# Shaping a minibinder against D-aminoacyl-tRNA deacylase

The binder covers the edge of a beta sheet on D-aminoacyl-tRNA deacylase, along with a neighboring hydrophobic patch and the surrounding loops. In the starting design, a 63-residue minibinder, strand 4 pairs with that edge while helix 1 and the loop after it rest alongside.

Target sequence: MKAVVQRVRRASVEIEGKKVGEIGKGIVVLCAFEKGDRQDMISKFSNKILNLRIFEDENGRMNYSAVDLGLEVLLISNFTVAGDTKKGRRPSYDRAMPPDEAERFFDLLFDEMKKSGLRTERGVFGARMLVSIENDGPVTLIVEL

Starting binder: SIEEKEERMLLMLAIKNAGGPIPKFTMERLSDNILRADLENGQSVTLFFDKDGRPVREEIRIN

A model of the two together, with the target as the first chain:
């Protein structure tokens, strides 16, 4: 399973011109699930993302996580994150989890992230979405299991 | 410079694909400080720069 994690001043997701999720300071998590991913990996994946030390302390060092500062999370499913070219020069999504199973994993990841107590917002799996991001930094990381 | 902004868009696309392949895309300069990439998978990314050339905002259209 893979995620792109972005540090944000604020972010939102709109569907058909309506805002369905919005956060202030925190992280946007663009995630995708892959064939061979297991449900028992989700707790570790959530903890790894939420405990990334990407927020600066009083000395300007990146020593704080979203959990440490009680910050907010916007979780978005993005199929593009699971692309692979190992067998050819064209991008392939053959490693991506089938949609019905991926939706279940997305729901489980969202529920797991909510257990942190952080304000956690989400997009709608499979919907056409407009994600708006105000960068903080920018700081962008890739997280994999 | 515009070349630096284009390089930042390319880096952003590479990161958003988690080090995997970037779908074929077209890039369009909407203004001096706004670039849009339209990916062949139907997604688009718009990157907004401040006057100093730093990326400050982005919009991702997911289909």
């Amino acid at each position: 399973m893979k995620a792109v994690v972005q540090r944000v001043r604020r972010a939102s997701v709109e569907i058909e011109g309506k805002k369905v999720g919005e956060i202030g300071k925190g992280i946007v998590v663009l995630c995708a699930f892959e064939k061979g991913d297991r449900q028992d990996m989700i707790s570790k994946f959530s903890n790894k993302i939420l405990n990334l030390r990407i927020f600066e302390d009083e000395n300007g060092r990146m020593n704080y996580s979203a959990v440490d500062l009680g910050l907010e999370v916007l979780l978005i499913s993005n199929f593009t994150v699971a692309g692979d070219t190992k067998k050819g020069r064209r991008p392939s999504y053959d490693r991506a989890m089938p949609p019905d199973e991926a939706e279940r994993f997305f729901d489980l990841l969202f529920d797991e992230m909510k257990k942190s107590g952080l304000r956690t917002e989400r997009g709608v799996f499979g919907a056409r979405m407009l994600v708006s991001i105000e960068n903080d930094g920018p700081v962008t990381l890739i997280v994999e299991l | 410079s515009i070349e630096e902004k284009e390089e930042r868009m390319l880096l952003m696309l590479a990161i958003k694909n988690a080090g995997g392949p970037i779908p074929k895309f077209t890039m369009e300069r909407l203004s001096d400080n706004i670039l849009r990439a339209d990916l062949e998978n139907g997604q688009s990314v718009t990157l907004f720069f401040d006057k100093d050339g730093r990326p400050v905002r982005e919009e991702i259209r997911i289909n």

All structures and binding outcomes here are computed, and none has been tested by experiment. Each step makes one or more replacements in the parent sequence, meaning the best binder so far, and is compared with it.

## Strand 4 and the tip of helix 1

Q: Step 1 changes isoleucine 60 to lysine. In strand 4, Ile60 pairs backbone to backbone with the target's Val131. What happens?

A: Predicted binding is much weaker, and the parent sequence stays. The variant cannot be placed reliably on the target. Lysine has the same backbone groups, so the likely problem is a charge in hydrophobic surroundings.

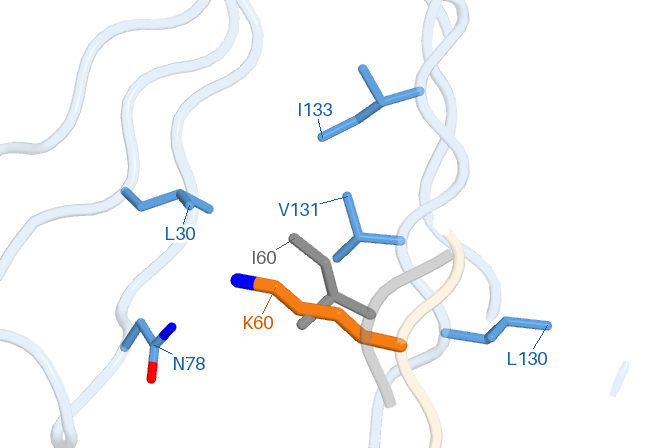
Isoleucine 60 to lysine, overlaid on the parent's pose, with the old side chain gray, the new one orange and target residues including Leu30, Val131 and Ile133 blue. Each close-up shows one of several predicted models, with close polar atoms joined by dashes; only those that persist from model to model count as bonds in the text.

Q: Glu58, also in strand 4, hydrogen-bonds to the target's Gln6 and Asn135 and pairs with its Ile133 backbone. How does step 2, glutamate 58 to threonine, fare?

A: Predicted affinity is higher, and Thr58 is carried forward. Only the backbone pairing survives at this position, and the binder shifts. Its Ile15 and Lys16 lose contacts, while its Asn17 reaches target Gln6 and Thr140 and its Ala18 bonds to target Asn78. A shorter, strand-favoring side chain may let the helix settle differently.

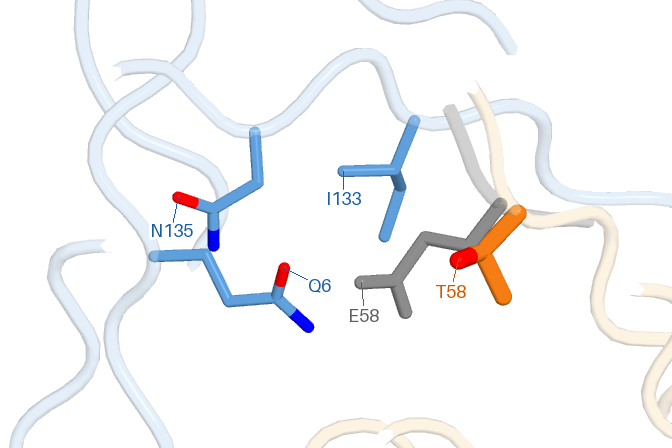
Glutamate 58 to threonine, with target Gln6, Ile133 and Asn135.

Q: At the tip of helix 1, the Ala18 backbone now hydrogen-bonds to target Asn78. What does step 3, alanine 18 to serine, do?

A: Predicted binding is about the same, so alanine stays. Serine keeps the backbone bond, and its hydroxyl apparently adds little.

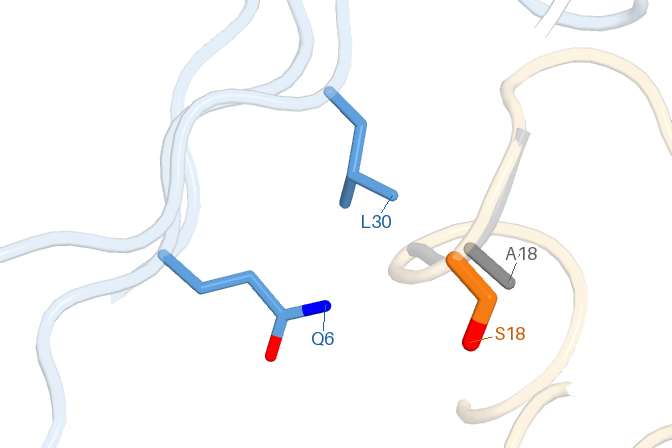
Alanine 18 to serine, with target Gln6 and Leu30.

Q: Step 4 combines asparagine 17 to leucine, alanine 18 to serine, isoleucine 22 to aspartate and arginine 61 to glutamate. Asn17 contacts target Gln6 and Thr140, Ala18 bonds to target Asn78, loop residue Ile22 grazes target Pro91, and Arg61 in strand 4 rests on target Leu130. What is the result?

A: The predicted effect is roughly neutral, and none is kept. In a shifted pose, Leu17 lies against target Val4 and bonds through its backbone to target Thr80. Ser18 and Glu61 make only glancing contact, and Asp22 makes none that lasts. The binder's Gly19 and Pro21 lose contacts, so gains and losses may cancel.

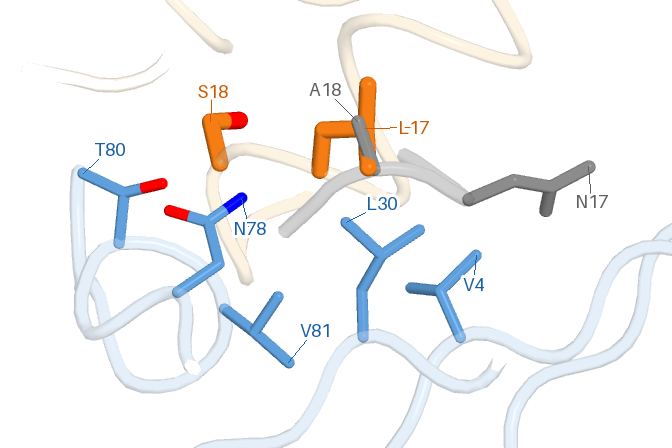
Asparagine 17 to leucine and alanine 18 to serine, with the parent overlaid on the new pose near target Val4, Leu30 and Thr80.

## Along the paired strands

Q: Step 5 changes isoleucine 22 to leucine, glutamate 40 to tyrosine, threonine 58 to isoleucine and arginine 61 to isoleucine. In the loops, Ile22 grazes target Pro91 and Glu40 forms a salt bridge with target Arg90. Thr58 pairs with target Ile133, and Arg61 rests on target Leu130. How does the design respond?

A: It is expected to be a much weaker binder and is set aside. Leu22 remains peripheral, Ile58 keeps the pairing and meets target Asn135, and Ile61 lies against target Arg128 and Leu130. The salt bridge disappears, as does the bond from binder Arg57 to target Ser132. These polar losses may matter, but no single replacement can be blamed.

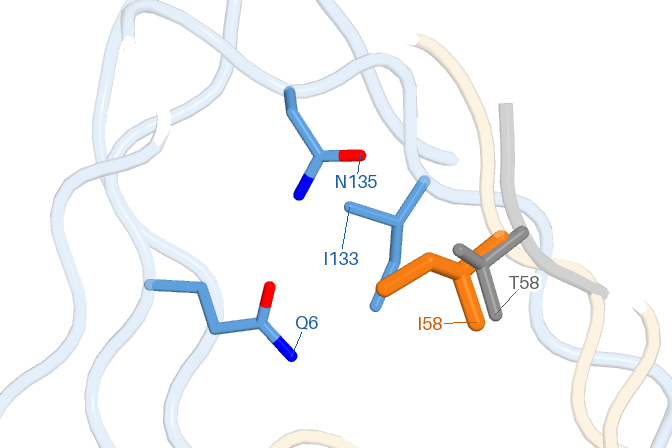
Threonine 58 to isoleucine, with target Gln6, Ile133 and Asn135.

Q: Step 6 changes glutamine 43 to aspartate, valine 56 to isoleucine, arginine 57 to isoleucine and asparagine 63 to arginine. Gln43 in strand 3 hydrogen-bonds to target Asn78, and Arg57 bonds to target Ser132 while lying against target Glu134. Val56 brushes target Ile133 and Glu134, and the terminal Asn63 brushes target Arg128. What follows?

A: Predicted affinity is far lower, and the parent sequence stands. No dependable bound arrangement emerges. Removing the hydrogen-bonding side chains of Gln43 and Arg57 is a plausible cause, though their effects are not separated here.

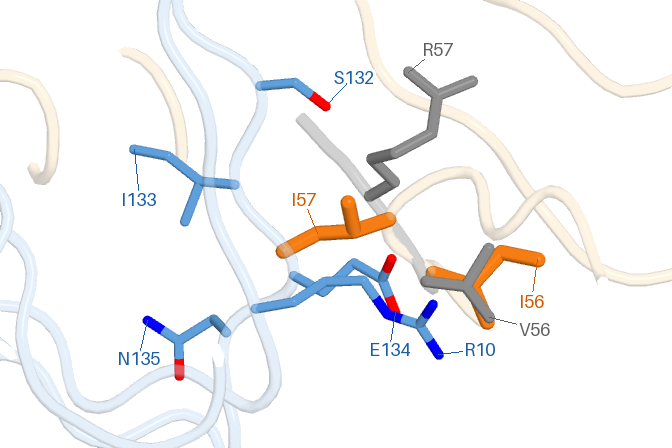
Arginine 57 to isoleucine and valine 56 to isoleucine, overlaid on the parent's pose near target Ser132, Ile133 and Glu134.

Q: Step 7 changes only arginine 57 to aspartate, at the position touching target Ser132 and Glu134. What does reversing the charge do?

A: The predicted effect is strongly negative, so arginine stays. The binder's placement becomes uncertain. Aspartate probably repels target Glu134 and, like isoleucine, lacks arginine's long polar reach toward target Ser132.

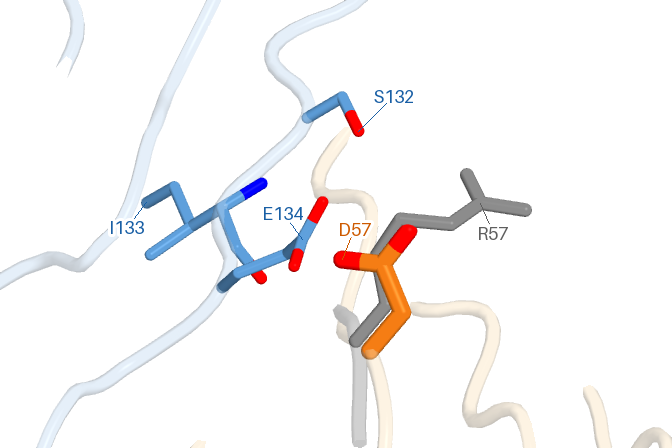
Arginine 57 to aspartate, overlaid on the parent's pose near target Ser132, Ile133 and Glu134.

## The loop after helix 1 and the end of strand 4

Q: The binder's Pro21 sits against a target loop at Gly83, Thr85 and Pro91. What comes of step 8, proline 21 to valine?

A: Predicted binding is stronger, and Val21 joins the parent sequence. Valine touches the same residues, so the contacts do not explain the gain.

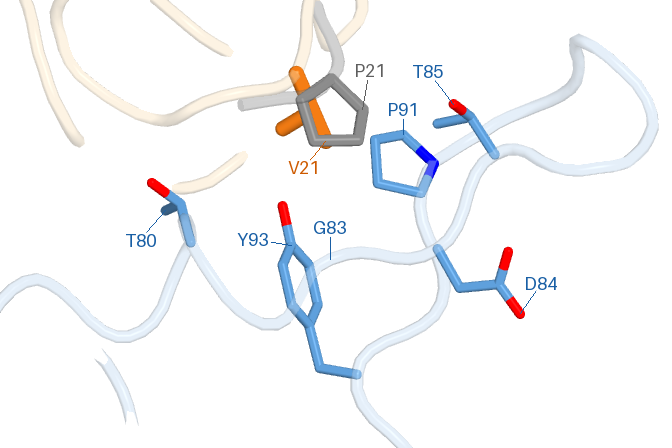
Proline 21 to valine, with target Gly83, Thr85 and Pro91.

Q: Step 9 changes glycine 19 to tyrosine, glutamate 59 to glutamine, isoleucine 60 to valine and asparagine 63 to proline. The backbone of loop residue Gly19 bonds to target Thr80 and Val81. Glu59 lies against target Leu130 and Ser132, Ile60 pairs with target Val131, and Asn63 grazes target Arg128. How does this combination fare?

A: Predicted binding is far weaker, and all are dropped. The variant has no reliable position on the target. Tyrosine may crowd the loop's close approach, but the other replacements could also contribute.

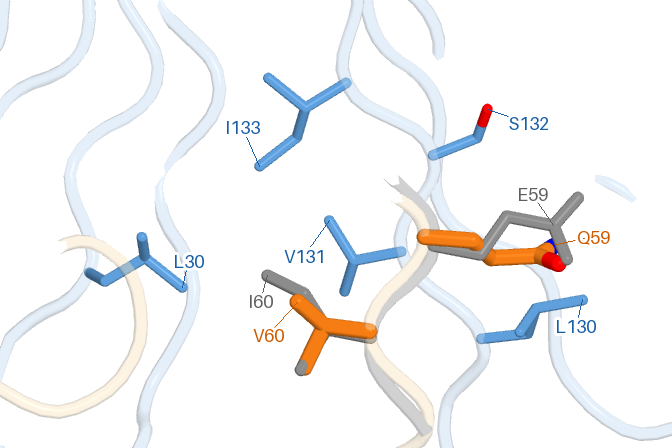
Isoleucine 60 to valine and glutamate 59 to glutamine, overlaid on the parent's pose near target Leu130, Val131 and Ser132.

Q: Ala18 bonds to target Asn78 through its backbone. What happens in step 10, alanine 18 to glycine?

A: Predicted affinity is much lower, and alanine is retained. Gly18 only skims target Val81 and Gly83. The binder shifts, gaining contacts at target Asn135 and Pro138 while its Asn17 and Gly19 lose hydrogen bonds. Since serine is tolerated, a small side chain may steady the helix tip in a way that flexible glycine cannot.

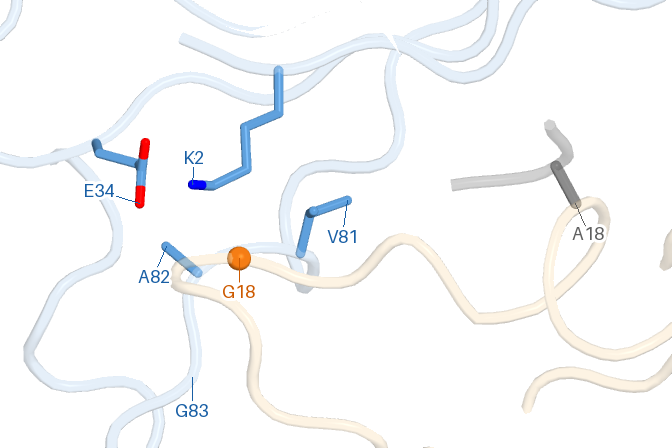
Alanine 18 to glycine, with the parent overlaid on the new pose near target Val81, Ala82 and Gly83.

Q: Step 11 changes glycine 19 to leucine, glutamine 43 to leucine, isoleucine 62 to phenylalanine and asparagine 63 to tyrosine. Gly19 bonds to target Thr80 and Val81, and Gln43 to target Asn78. Ile62 sits against target Asn78 and Met129, pairing with the latter, and Asn63 grazes target Arg128. What is the outcome?

A: This variant is expected to be a far weaker binder and is not kept. Its bound position is unresolved. Added bulk at binder positions 19 or 62 may obstruct backbone bonding, and Leu43 cannot make glutamine's hydrogen bond, but no cause is isolated.

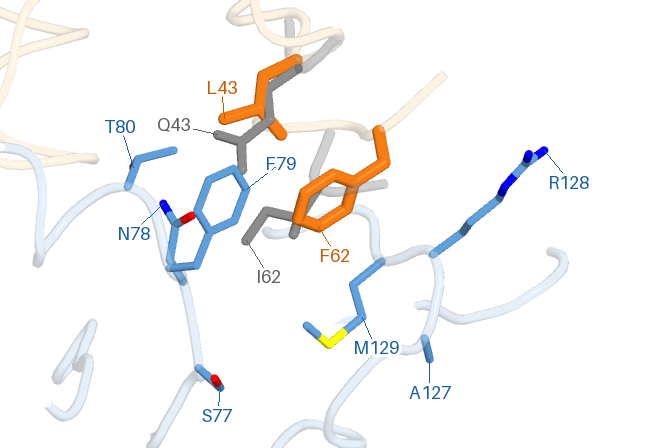
Isoleucine 62 to phenylalanine and glutamine 43 to leucine, overlaid on the parent's pose near target Asn78, Thr80 and Met129.

## Helix 1 and strand 3

Q: Asn17 hydrogen-bonds to target Gln6 and Thr140 and rests against the latter. What does step 12, asparagine 17 to leucine alone, do?

A: Predicted affinity is essentially unchanged, so asparagine stays. Leu17 meets target Val4, and its backbone bonds to target Thr80 and Val81. The binder's Ala18 and Gly19 lose their backbone bonds, suggesting a trade between comparable arrangements.

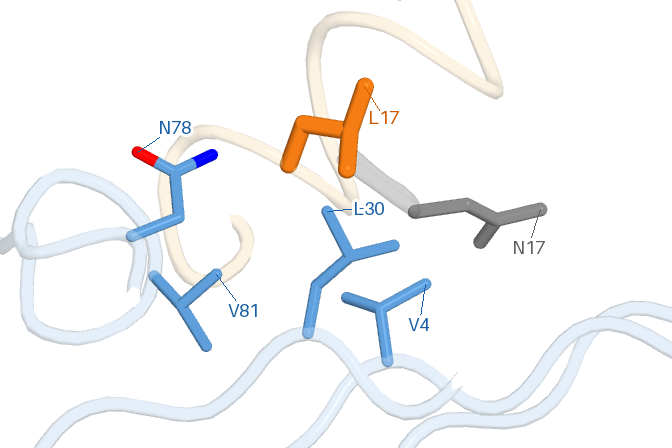
Asparagine 17 to leucine, with the parent overlaid on the new pose near target Val4, Leu30 and Val81.

Q: Step 13 changes glutamate 6 to glutamine, early in the binder's helix 1, where it has no lasting target contact. What is the effect?

A: The predicted effect is neutral, and the replacement is dropped. Glutamine does not engage the target either, so this charge probably matters little.

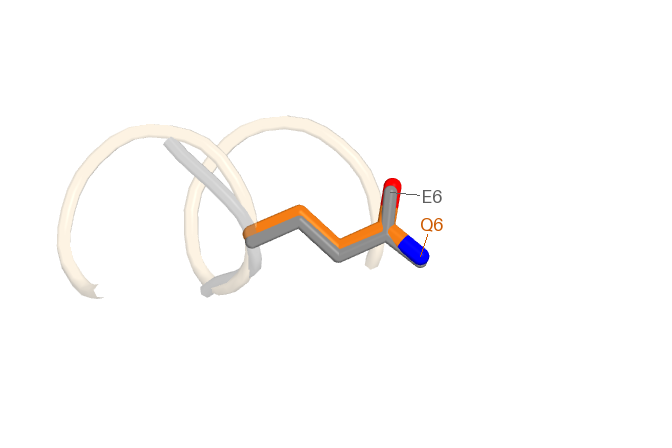
Glutamate 6 to glutamine, with no target residue close enough to draw.

Q: The binder's nearby Glu4 also lacks a regular partner on the target. How does step 14, glutamate 4 to alanine, turn out?

A: Predicted binding stays about level, and the parent sequence is unchanged. Alanine likewise sits outside the interface, which probably explains the result.

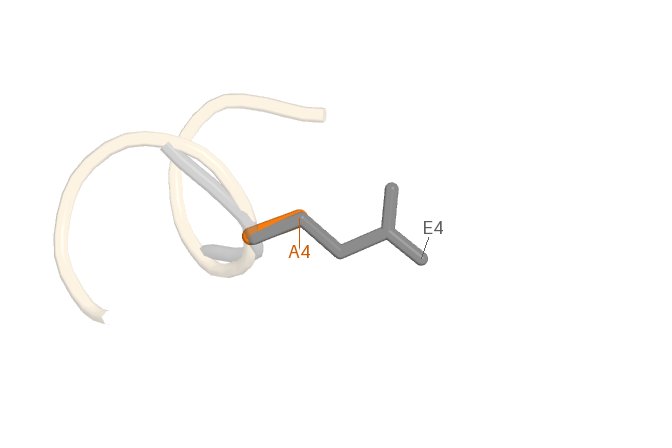
Glutamate 4 to alanine, with no target residue within drawing range.

Q: Step 15 changes asparagine 17 to leucine, glutamate 40 to arginine, glutamine 43 to phenylalanine and arginine 61 to isoleucine. Asn17 bonds to target Gln6 and Thr140, and Glu40 now only brushes target Arg90 and Pro91. Gln43 bonds to target Asn78, and Arg61 rests on target Leu130. What results?

A: Predicted affinity is much the same, and none is retained. The pose shifts, with Leu17 against target Val4 and Leu30 and Phe43 against target Asn78 and Thr80. Arg40 and Ile61 make only light contact. The new packing may offset hydrogen bonds lost at binder positions 18, 19 and 43.

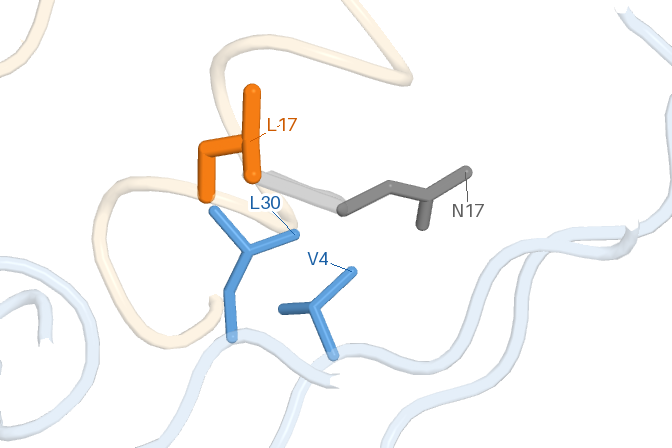
Asparagine 17 to leucine, with the parent overlaid on the new pose near target Val4 and Leu30.

Q: Step 16 changes leucine 10 to valine, methionine 12 to glutamine, asparagine 17 to leucine and alanine 18 to serine, all in helix 1. Leu10 and Met12 have no persistent target contact, Asn17 bonds to target Gln6 and Thr140, and Ala18 bonds to target Asn78. How does the design fare?

A: It is expected to be a stronger binder and becomes the parent sequence. In a shifted pose, Leu17 nestles against target Val4 and Leu30, with backbone bonds to target Thr80 and Val81. Binder Gly19 now pairs with the target's Thr80 backbone, and binder Lys16 meets target Ile142. Ser18 touches lightly, while Val10 and Gln12 stay clear. Covering the hydrophobic patch may help, but Leu17 is neutral alone and in the other combinations, so the gain belongs to the set.

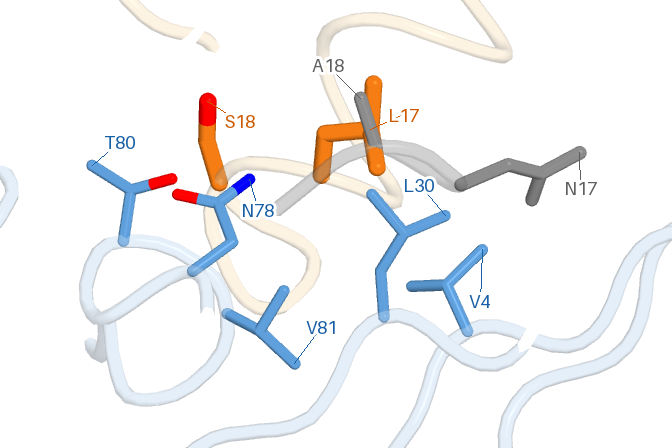
Asparagine 17 to leucine and alanine 18 to serine, with the parent overlaid on the new pose near target Val4, Leu30, Thr80 and Val81.

Q: Gln43 still hydrogen-bonds to target Asn78. What does step 17, glutamine 43 to tyrosine, do?

A: Predicted binding is much weaker, so glutamine stays. No trustworthy placement emerges. Phenylalanine is tolerated in step 15, so a ring alone is unlikely to be the whole explanation. The extra hydroxyl or the different surrounding sequence may prevent a similar fit.

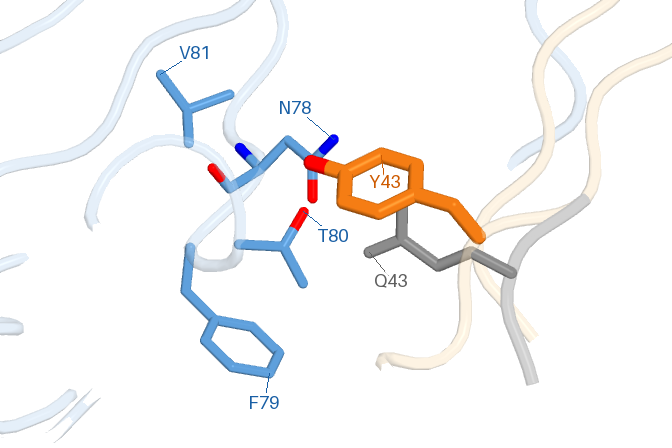
Glutamine 43 to tyrosine, overlaid on the parent's pose near target Asn78, Phe79 and Thr80.

## The whole interface

The best design comes from step 16, and its predicted binding is far stronger than the starting binder's. It carries Val10, Gln12, Leu17, Ser18, Val21 and Thr58, and its interface is modeled with confidence.

Final binder: SIEEKEERMVLQLAIKLSGGVIPKFTMERLSDNILRADLENGQSVTLFFDKDGRPVRTEIRIN

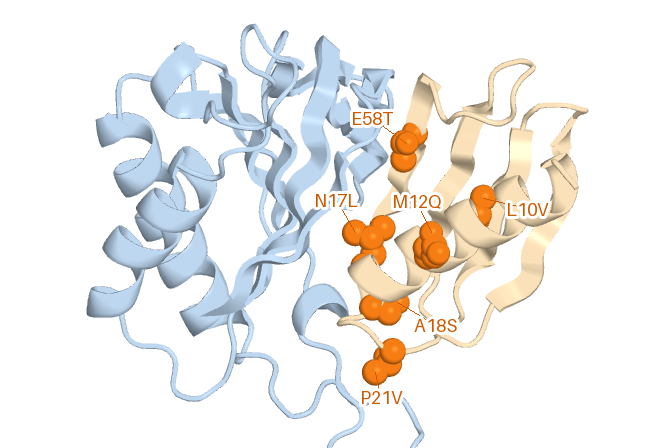
The final complex, with the target pale blue, the binder pale orange and side chains that differ from the start as orange spheres.

## What this target wants from a binder

The predictions favor a strand that extends the target's sheet, with binder Val56, Thr58, Ile60 and Ile62 pairing with target Asn135, Ile133, Val131 and Met129, respectively. Threonine is preferred to glutamate at position 58, hydrophobic isoleucine suits position 60 beside target Leu30, and arginine suits position 57 near target Glu134.

At the helix tip, the favored combination puts binder Lys16 against target Ile142 and binder Leu17 against target Val4 and Leu30, followed by a small residue other than glycine. Binder Gly19 bonds to the target's Thr80 backbone, valine is preferred to proline at position 21, and binder Gln43 offers an amide to target Asn78.

The predictions argue directly against Lys60, Asp57, Gly18 and Tyr43 in the binder. Bulky residues at position 19 also look risky, although that evidence comes only from combined replacements.